# Editing an antibody Fv against a RidA family protein

The target is a RidA family protein from Actinomycetes: MDRTAVVADGASKPAGPYSHAVRSGDLLFISGQGPFDNQGALVGTTFAEHLRSVFDNLAIIARAAGGDINDIVRLGAYLEDYSNFQEYNAFMGEYLRPPYPARTTIPVPTLGIPIELDAVIAMPPRATQPPTA

The starting Fv, with its heavy and light chains each numbered sequentially, is: VH: EVQLVQSGAEVKKPGSSVKVSCKASGGTFSKSLISWVRQAPGQGLEWMGGIFPSYGLINYAQKFQGRVTITADESTSTAYMELSSLRSEDTAVYYCARVIYGSTLKIIWGQGTLVTVSS VL: NFMLTQPHSVSESPGKTVTISCTRSSGSIIGTLFYWYQQRPGSAPTTVIYRTNQRPSGVPDRFSGSIDSSSNSASLTISGLKTEDEADYYCQSNEYGSIDMVFGGGTKLTVL

Here is the predicted structure of the unmutated complex.
């Protein structure tokens, strides 16, 4: 069983020992995404702006890997301020199409990141290409 | 309004301990990070450690591990930093800094506490 | 672990613009947050930038923060320099996923 790291176009190196995403078989595992643009700057000042940025980042990574955000099967959400739960919940239902992913949403100290999301995406079957080892 | 008020200046002998207090007002004390940062004369800012009471997180800079103890008393909204086995090199101004999380993040600094260690 | 490197000093005339860099030694700055503190002589630091590019209430809009991923650095830019901007400036970031603060060495800004 091979695993393939995915590098999104224009992304800089990770800040630590992790990949932005890893494909294993028919699943793509996307690491936690914050509301940052491809230059590392925080996008927006409102929760609504942060929400769109984070979901767009997931979509960009899914597309770079050859998948689609609407094939999401798992979503983890980590909210710094849980009073934003209803806004998050409504946005998710608008942004994604049914069937919706399995989901966990919890309040946690994200240490200054207003919202973080991780995801698992169902991928189209991989053509039988030779693995690189 | 959010404020941090620290205890007054101290003069200590080498080998003794000092305990500096940092009293917070405004916001929910347990849901904020309190960090301790020192500044020796003519030098930069040096992180010592921090505490986030509601999540039970305490961490210390490796340099101070074993000599520093950081605590918090939620009933008085006060954080404490105790530094033991004092040396002359520990002469510094000791600051507390409070990070209050939310839609607008706030980082507030205390006024500083001068600790002088003299033989 | 990483270090944050700032120039030791910078100087510029009133009314001009200065940029103070803060370079991260290892690991990408993508997905990390930077903070900037101003410290006048004899005073406690005050926050002038939080979350990389945000200003606290009361900080003039001539203060701005930015990131340059190609140089792996954050910057503080002060436009329309005033003599009261003369101070030491420190950048700060955190270890990934950690409350541990990492400070730059500080930059003395001289306005004249």
């Amino acid at each position: 069983m091979d695993r393939t790291a995915v590098v999104a176009d224009g992304a800089s190196k990770p800040a630590g020992p992790y990949s932005h995403a890893v494909r294993s078989g028919d699943l793509l595992f996307i690491s936690g995404q914050g509301p940052f643009d491809n230059q590392g700057a925080l996008v927006g000042t409102t929760f609504a702006e942060h929400l769109r940025s984070v979901f767009d980042n997931l979509a960009i990574i899914a597309r770079a890997a050859g998948g689609d955000i609407n094939d999401i099967v798992r979503l983890g959400a980590y909210l710094e301020d849980y009073s934003n739960f209803q806004e998050y919940n409504a946005f998710m239902g608008e942004y994604l199409r049914p069937p919706y992913p399995a989901r966990t949403t919890i309040p946690v100290p994200t240490l200054g990141i207003p919202i973080e999301l991780d995801a698992v995406i169902a991928m189209p079957p991989r053509a039988t290409q030779p693995p690189t080892a | 309004e959010v404020q941090l008020v620290q205890s007054g200046a101290e003069v200590k002998k080498p080998g003794s301990s000092v305990k500096v207090s940092c009293k917070a007002s405004g916001g929910t004390f347990s849901k904020s990070l309190i960090s301790w940062v020192r500044q020796a004369p003519g030098q930069g800012l040096e992180w010592m450690g921090g505490i986030f009471p509601s999540y039970g997180l305490i961490n210390y800079a490796q340099k101070f591990q074993g000599r520093v103890t950081i605590t918090a008393d939620e009933s008085t909204s006060t954080a404490y930093m105790e530094l033991s086995s004092l040396r002359s090199e520990d002469t510094a101004v000791y600051y507390c800094a409070r990070v209050i999380y939310g839609s607008t993040l706030k980082i507030i600094w205390g006024q500083g506490t001068l600790v002088t260690v003299s033989s | 672990n990483f270090m944050l490197t700032q120039p030791h000093s910078v100087s510029e005339s009133p009314g001009k613009t200065v940029t103070i860099s803060c370079t991260r030694s290892s690991g990408s700055i993508i997905g990390t947050l930077f903070y900037w503190y101003q410290q006048r002589p004899g005073s406690a630091p005050t926050t002038v930038i939080y979350r990389t590019n945000q200003r606290p209430s009361g900080v003039p809009d001539r203060f701005s923060g930015s990131i340059d991923s190609s140089s792996n650095s954050a910057s503080l830019t002060i436009s329309g320099l005033k003599t009261e901007d003369e101070a030491d400036y420190y950048c700060q970031s955190n270890e990934y996923g950690s409350i541990d603060m990492v400070f730059g060495g500080g930059t003395k800004l001289t306005v004249l």

All structures and effects on binding described here are computed rather than measured, and they may be mistaken.

## The third loops of both chains

The first round makes heavy G102M, at a CDR-H3 glycine with no steady target contact. Where this edit is made, the predicted affinity slips, and the starting Fv remains the working design. The variant has no reliable pose, so contacts cannot explain the loss, though the loop may need glycine's flexibility or small size.

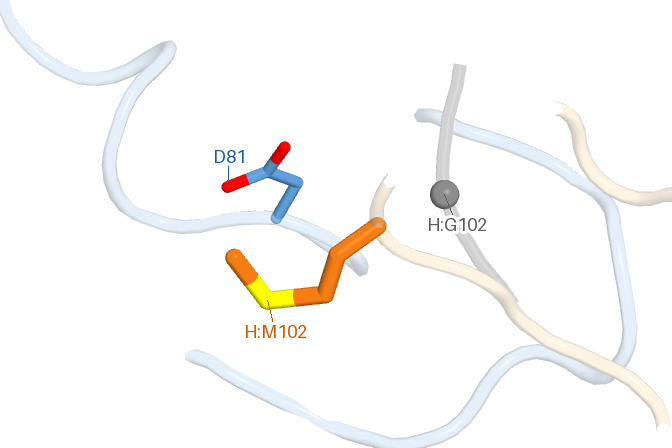
Heavy G102M is shown near target D81, with the old residue in gray, the new in orange and the target's residues in blue. Only one of the repeated predictions is pictured each time, with dashes for its possible hydrogen bonds; the text goes by what most predictions agree on, which may be fewer bonds.

Next comes light G97R, at a CDR-L3 glycine that only grazes target L111. The edit is likely an improvement, and it enters the working design. The arginine forms a salt bridge with target E116, while heavy S103 gains a hydrogen bond to target D81 and light Y96 settles against target A15. The new charge pair is the most plausible source of the gain.

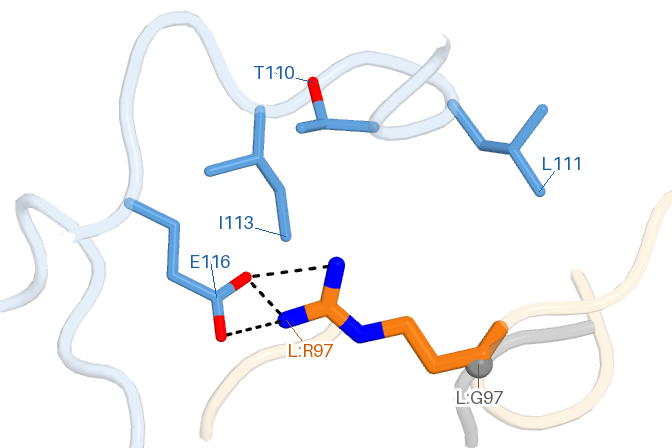
Light G97R is shown with target T110, L111, I113 and E116.

## Around target P109, L111 and G112

Heavy L105S + light L33S + light Y35K makes three positions more polar. Light L33 rests on target F36 and G112, heavy L105 brushes target G112, and light Y35 lightly meets target L111 and G112. Once these edits are introduced, the modelled interaction weakens sharply, and they are discarded. No dependable pose emerges. Loss of nonpolar cover over this patch could be responsible, but no single edit can be blamed.

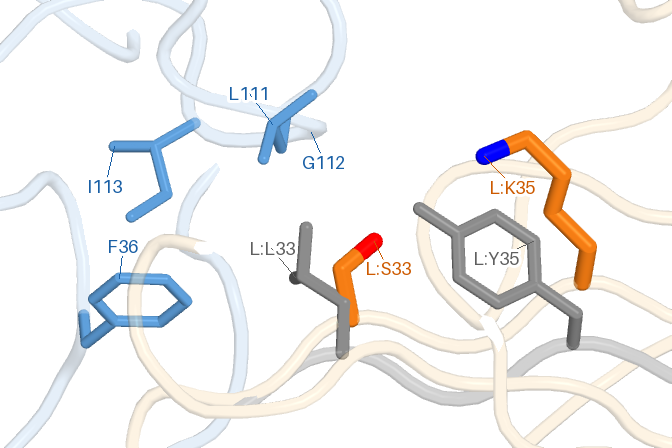
Light L33S + Y35K is shown with target F36, L111, G112 and I113.

Heavy Y55R + L105Q replaces a tyrosine lying against target P109 and the leucine at the edge of target G112. I'd call the pair a severe predicted loser for binding, and the working design stands. The complex cannot be placed with confidence. Aromatic rings often stack well on proline, so losing the tyrosine may matter, as may the added polarity at heavy 105.

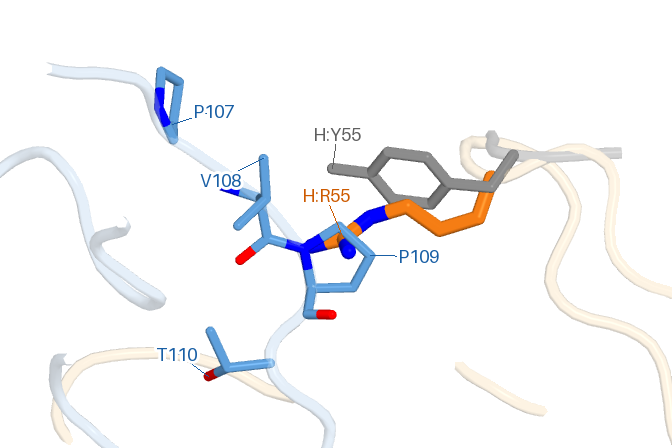
Heavy Y55R, laid onto the earlier design's pose, is shown with target P107 through T110.

Heavy F52V + Y101F alters two aromatics, the first touching target P109 and L111 and the second target E80, L111 and G112. Where both edits are made, the computed affinity falls steeply, and neither is kept. With no trustworthy pose, the cost of losing a ring at heavy 52 cannot be separated from that of losing a hydroxyl at heavy 101.

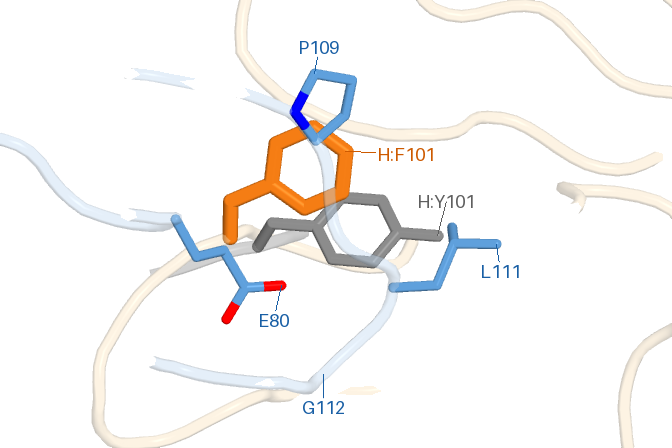
Heavy Y101F is shown with target E80, P109, L111 and G112.

## Beside target L42 and D81

Light N53K lengthens and charges a CDR-L2 residue in marginal contact with target L42. It is likely a setback, and the asparagine stays. The lysine lies against target A41 and heavy Y55 picks up target V108, but light Y96 leaves target A15. Hydrogen bonds from heavy S103 to target D81 and from light S69 to target Q39 also disappear, suggesting that in this setting the lysine disturbs the wider fit.

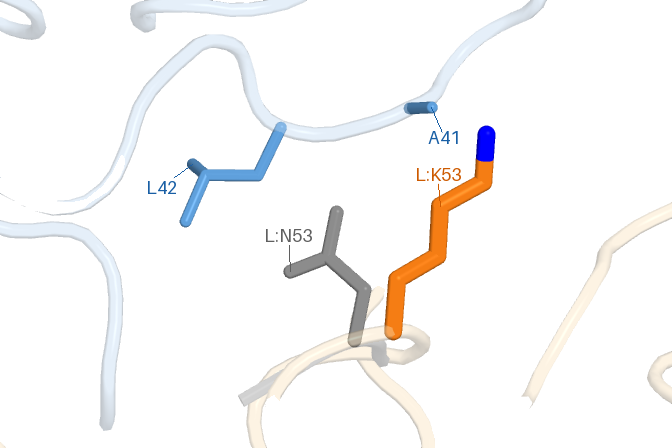
Light N53K is shown with target A41 and L42.

The following round makes heavy S103N, at a serine that hydrogen-bonds to target D81 through both backbone and side chain. Once it is introduced, the predicted interaction strengthens, and the edit is carried forward. The asparagine keeps the backbone bond, packs against target D81 and hydrogen-bonds to target N84. Its amide probably reaches a partner that serine is too short to engage.

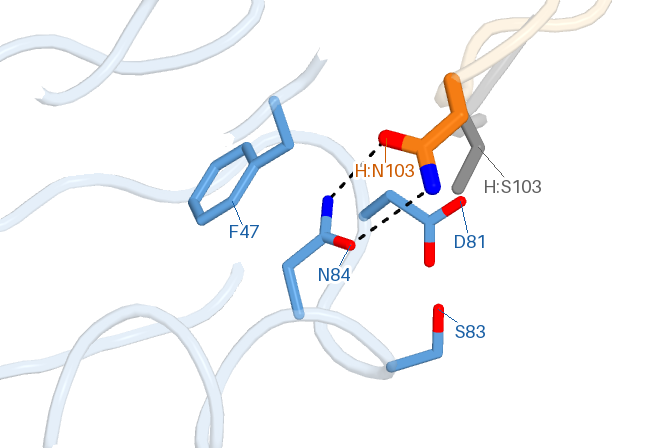
Heavy S103N is shown with target F47, D81, S83 and N84.

Heavy N103K then replaces this asparagine, which engages target D81 and N84. On the prediction, I'd call it a loser for binding, so asparagine remains. The lysine retains only the backbone bond and makes no salt bridge with target D81, although light Q54 gains contact with target L42. A well-placed amide appears to be worth more here than a complementary charge.

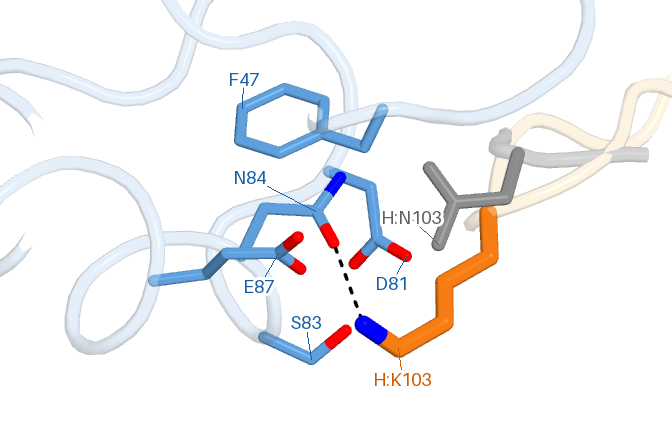
Heavy N103K is shown with target D81, S83, N84 and E87.

Heavy I100V + N103D trims an isoleucine with no stable target contact and puts an acid in place of the amide beside target D81 and N84. Where these edits are made, the expected affinity drops greatly, and both are dropped. The pose is uncertain. Repulsion from target D81 is a reasonable explanation, though the valine could also change how the loop is supported.

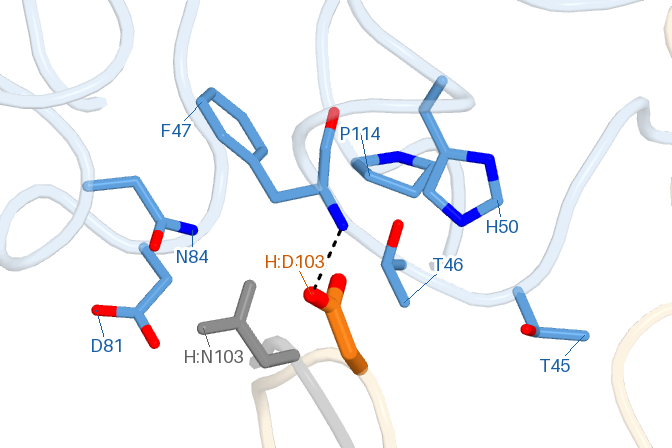
Heavy N103D is shown with target residues including F47, H50, D81 and N84.

## CDR-L1 and the nonpolar center

In heavy L105I + light I30F, the old leucine skims target G112, while the old isoleucine contacts target S12, K13 and G40. The combination is likely an improvement and joins the working design. Heavy I105 now packs against target G112, light F30 spreads over target K13, N38, Q39 and G40, and light G31 forms a backbone-to-backbone hydrogen bond with target G40. Closer packing at either site may outweigh the loss of heavy F52's contact with target P109 and light R51's salt bridge with target E80.

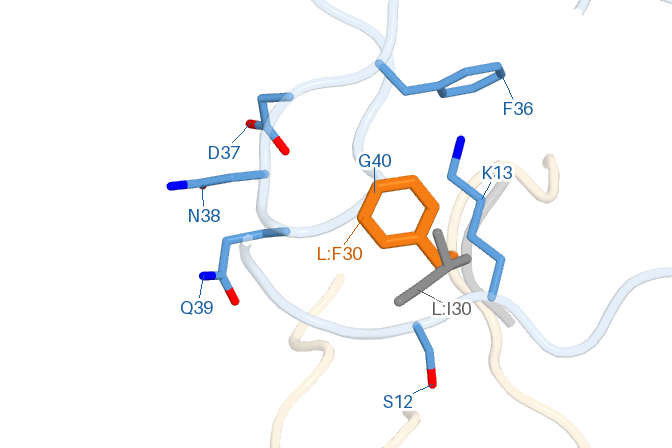
Light I30F is shown with target S12, K13 and F36 through G40.

Heavy Y101T + heavy N103L + light L33Q changes the tyrosine on target E80, L111 and G112, the asparagine on target D81 and N84, and the leucine on target F36, G112 and I113. Once all three are introduced, the computed interaction becomes far weaker, and the set is rejected. No credible pose results. Any edit could contribute, since they respectively remove a ring, remove an amide and bring polarity to a nonpolar patch.

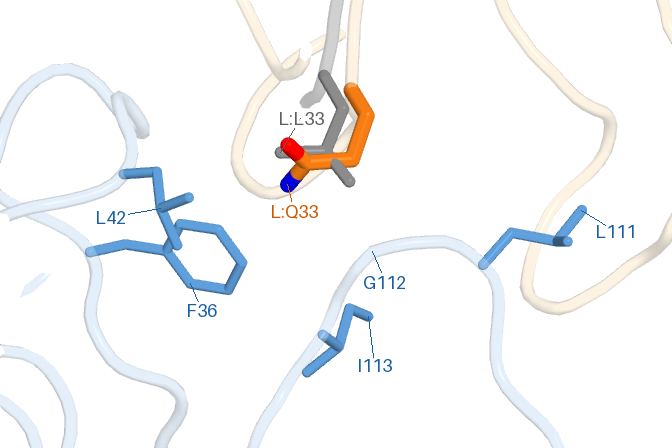
Light L33Q is shown with target F36, L42 and L111 through I113.

Heavy F52Y adds a hydroxyl to the ring resting on target L111. I'd call it about neutral for predicted binding, and the working design keeps phenylalanine. The tyrosine still meets target L111, which may explain the tolerance. Heavy N103 loses its packing against target D81, and light S69 its hydrogen bond to the backbone of target Q39, at no evident net cost.

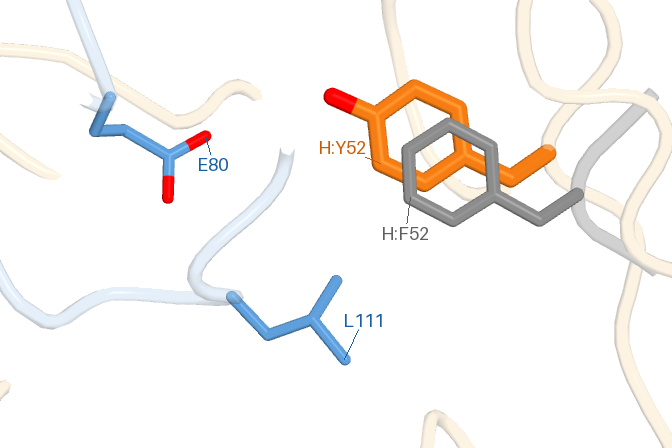
Heavy F52Y is shown with target E80 and L111.

Light L33H + Y96T replaces the leucine covering target F36, G112 and I113 and a tyrosine in faint contact with target A15 and Y18. Where the pair is made, the modelled affinity plunges, and it is set aside. Although no pose can be trusted, the result echoes the serine and glutamine variants and suggests that light 33 needs a nonpolar side chain. None of these rounds isolates that position.

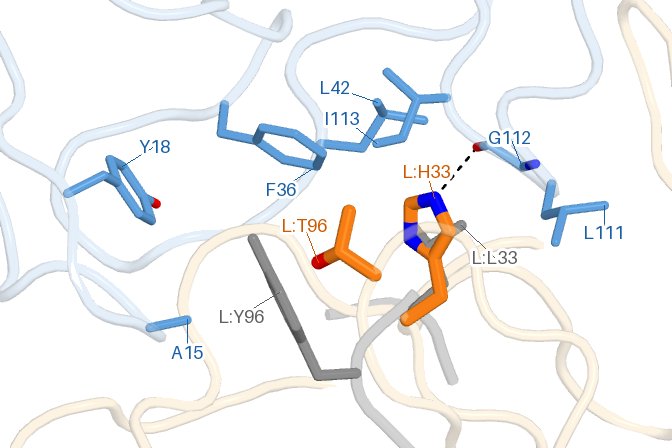
Light L33H + Y96T is shown with target residues including A15, Y18, F36, G112 and I113.

## CDR-L2 and the heavy-chain contacts with target L111

Heavy Y101T + light Q54D removes the ring touching target E80, L111 and G112 and a glutamine lying on target T45. It is likely a setback and is not retained. The threonine reaches only target E80, and the aspartate finds no steady partner. Heavy N103 also loses its backbone bond and packing with target D81. New contacts elsewhere, including light F30 with target F36, apparently fail to repay what the shorter side chains give up.

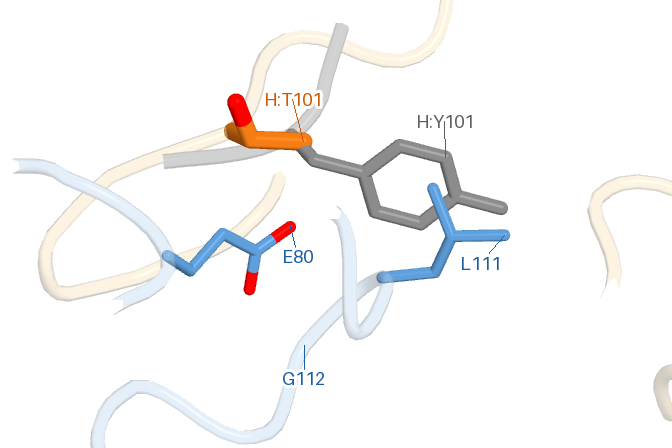
Heavy Y101T is shown with target E80, L111 and G112.

Heavy F52M + light N53K + light Q54N edits residues that respectively rest on target L111, graze target L42 and lie against target T45. Once they are introduced, the predicted interaction strengthens, and all three are adopted. The methionine maintains contact with target L111. Light K53 and N54 pack against target L42 and T45 respectively, each hydrogen-bonding to its partner's backbone. Light L33 also gains target L42, while light F30 leaves target K13. The new hydrogen bonds may explain the gain, but because light N53K fares worse alone in an earlier design, its value seems to depend on its surroundings.

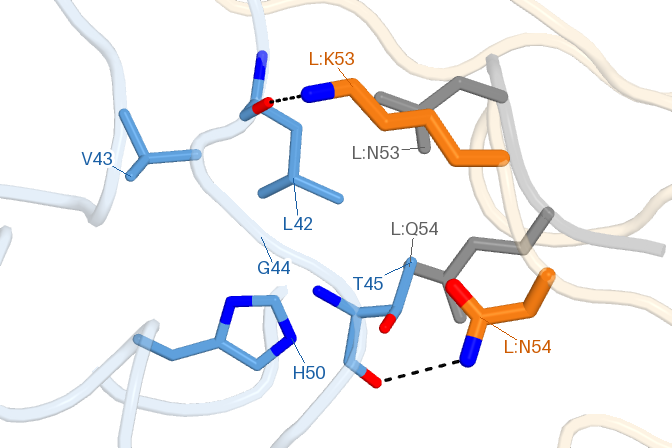
Light N53K + Q54N is shown with target L42 through T45 and H50.

## CDR-L3 and its neighbors

Light S98F + I99T changes a serine that just reaches target L111 and an isoleucine packed against it. I'd call this a major loser for predicted binding, and the working design is unchanged. The pose shifts, with the phenylalanine meeting target T110 and the threonine making no lasting contact. Heavy M52 and Y101 both leave target L111, picking up target P109 and D81 respectively. Breaking up the nonpolar cluster around target L111 is the probable cost.

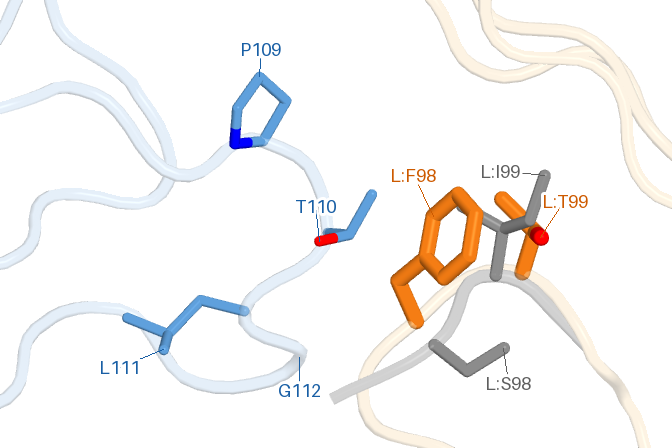
Light S98F + I99T is shown with target P109 through G112, the old binder laid onto the new pose.

Heavy Y101F + light Y35K + light Y96V replaces three tyrosines. The first contacts target E80, L111 and G112, the second brushes target G112, and the third rests on target A15. Where these edits are made, the computed affinity slips, and they are left out. The phenylalanine keeps only target E80, and neither new light residue holds a contact. Heavy M52 trades target L111 for P109, and heavy N103 loses its bond to target N84. New backbone hydrogen bonds elsewhere seem not to compensate, though the responsible edit is unclear.

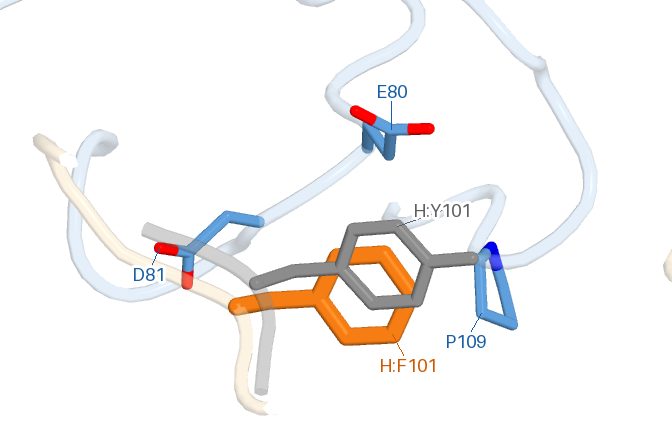
Heavy Y101F is shown with target E80, D81 and P109, the old binder laid onto the new pose.

## The interface as a whole

The best design carries heavy F52M + S103N + L105I and light I30F + N53K + Q54N + G97R. It has a confidently modelled interface and is predicted to bind far better than the starting Fv.

Its sequence is: VH: EVQLVQSGAEVKKPGSSVKVSCKASGGTFSKSLISWVRQAPGQGLEWMGGIMPSYGLINYAQKFQGRVTITADESTSTAYMELSSLRSEDTAVYYCARVIYGNTIKIIWGQGTLVTVSS VL: NFMLTQPHSVSESPGKTVTISCTRSSGSIFGTLFYWYQQRPGSAPTTVIYRTKNRPSGVPDRFSGSIDSSSNSASLTISGLKTEDEADYYCQSNEYRSIDMVFGGGTKLTVL

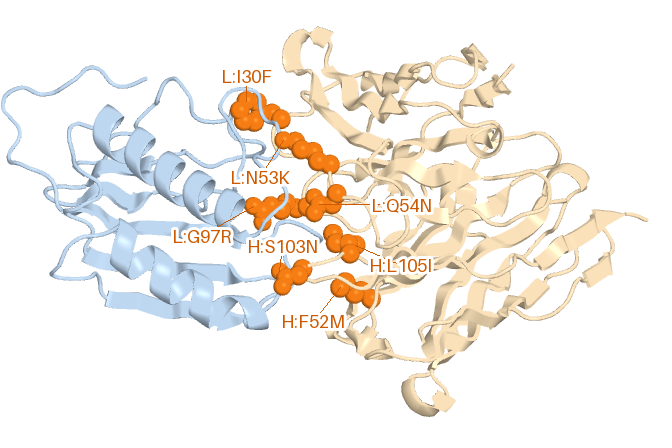
The whole final complex is shown with the target in pale blue, the binder in pale orange and side chains that differ from the start as orange spheres.

The predictions favor a nonpolar enclosure around target L111 and G112, built from heavy M52, Y101 and I105 and light L33 and I99, with heavy Y55 on the nearby target P109. Heavy 52 accommodates phenylalanine, tyrosine or methionine. Every variant that replaces heavy Y101 or makes heavy 105, light 33 or light 99 polar fares worse, though always alongside other edits.

Around this center, the best-isolated preferences are arginine at light 97, pairing with target E116, and a neutral amide at heavy 103, engaging target D81 and N84. Combined edits also favor close contact along the target loop from Q39 to T45, with an aromatic at light 30 and side chains at light 53 and 54 that hydrogen-bond to the target backbone. The predictions disfavor methionine at heavy 102, a charge at heavy 103, lysine introduced alone at light 53, and changes that draw the binder's nonpolar side chains away from target L111.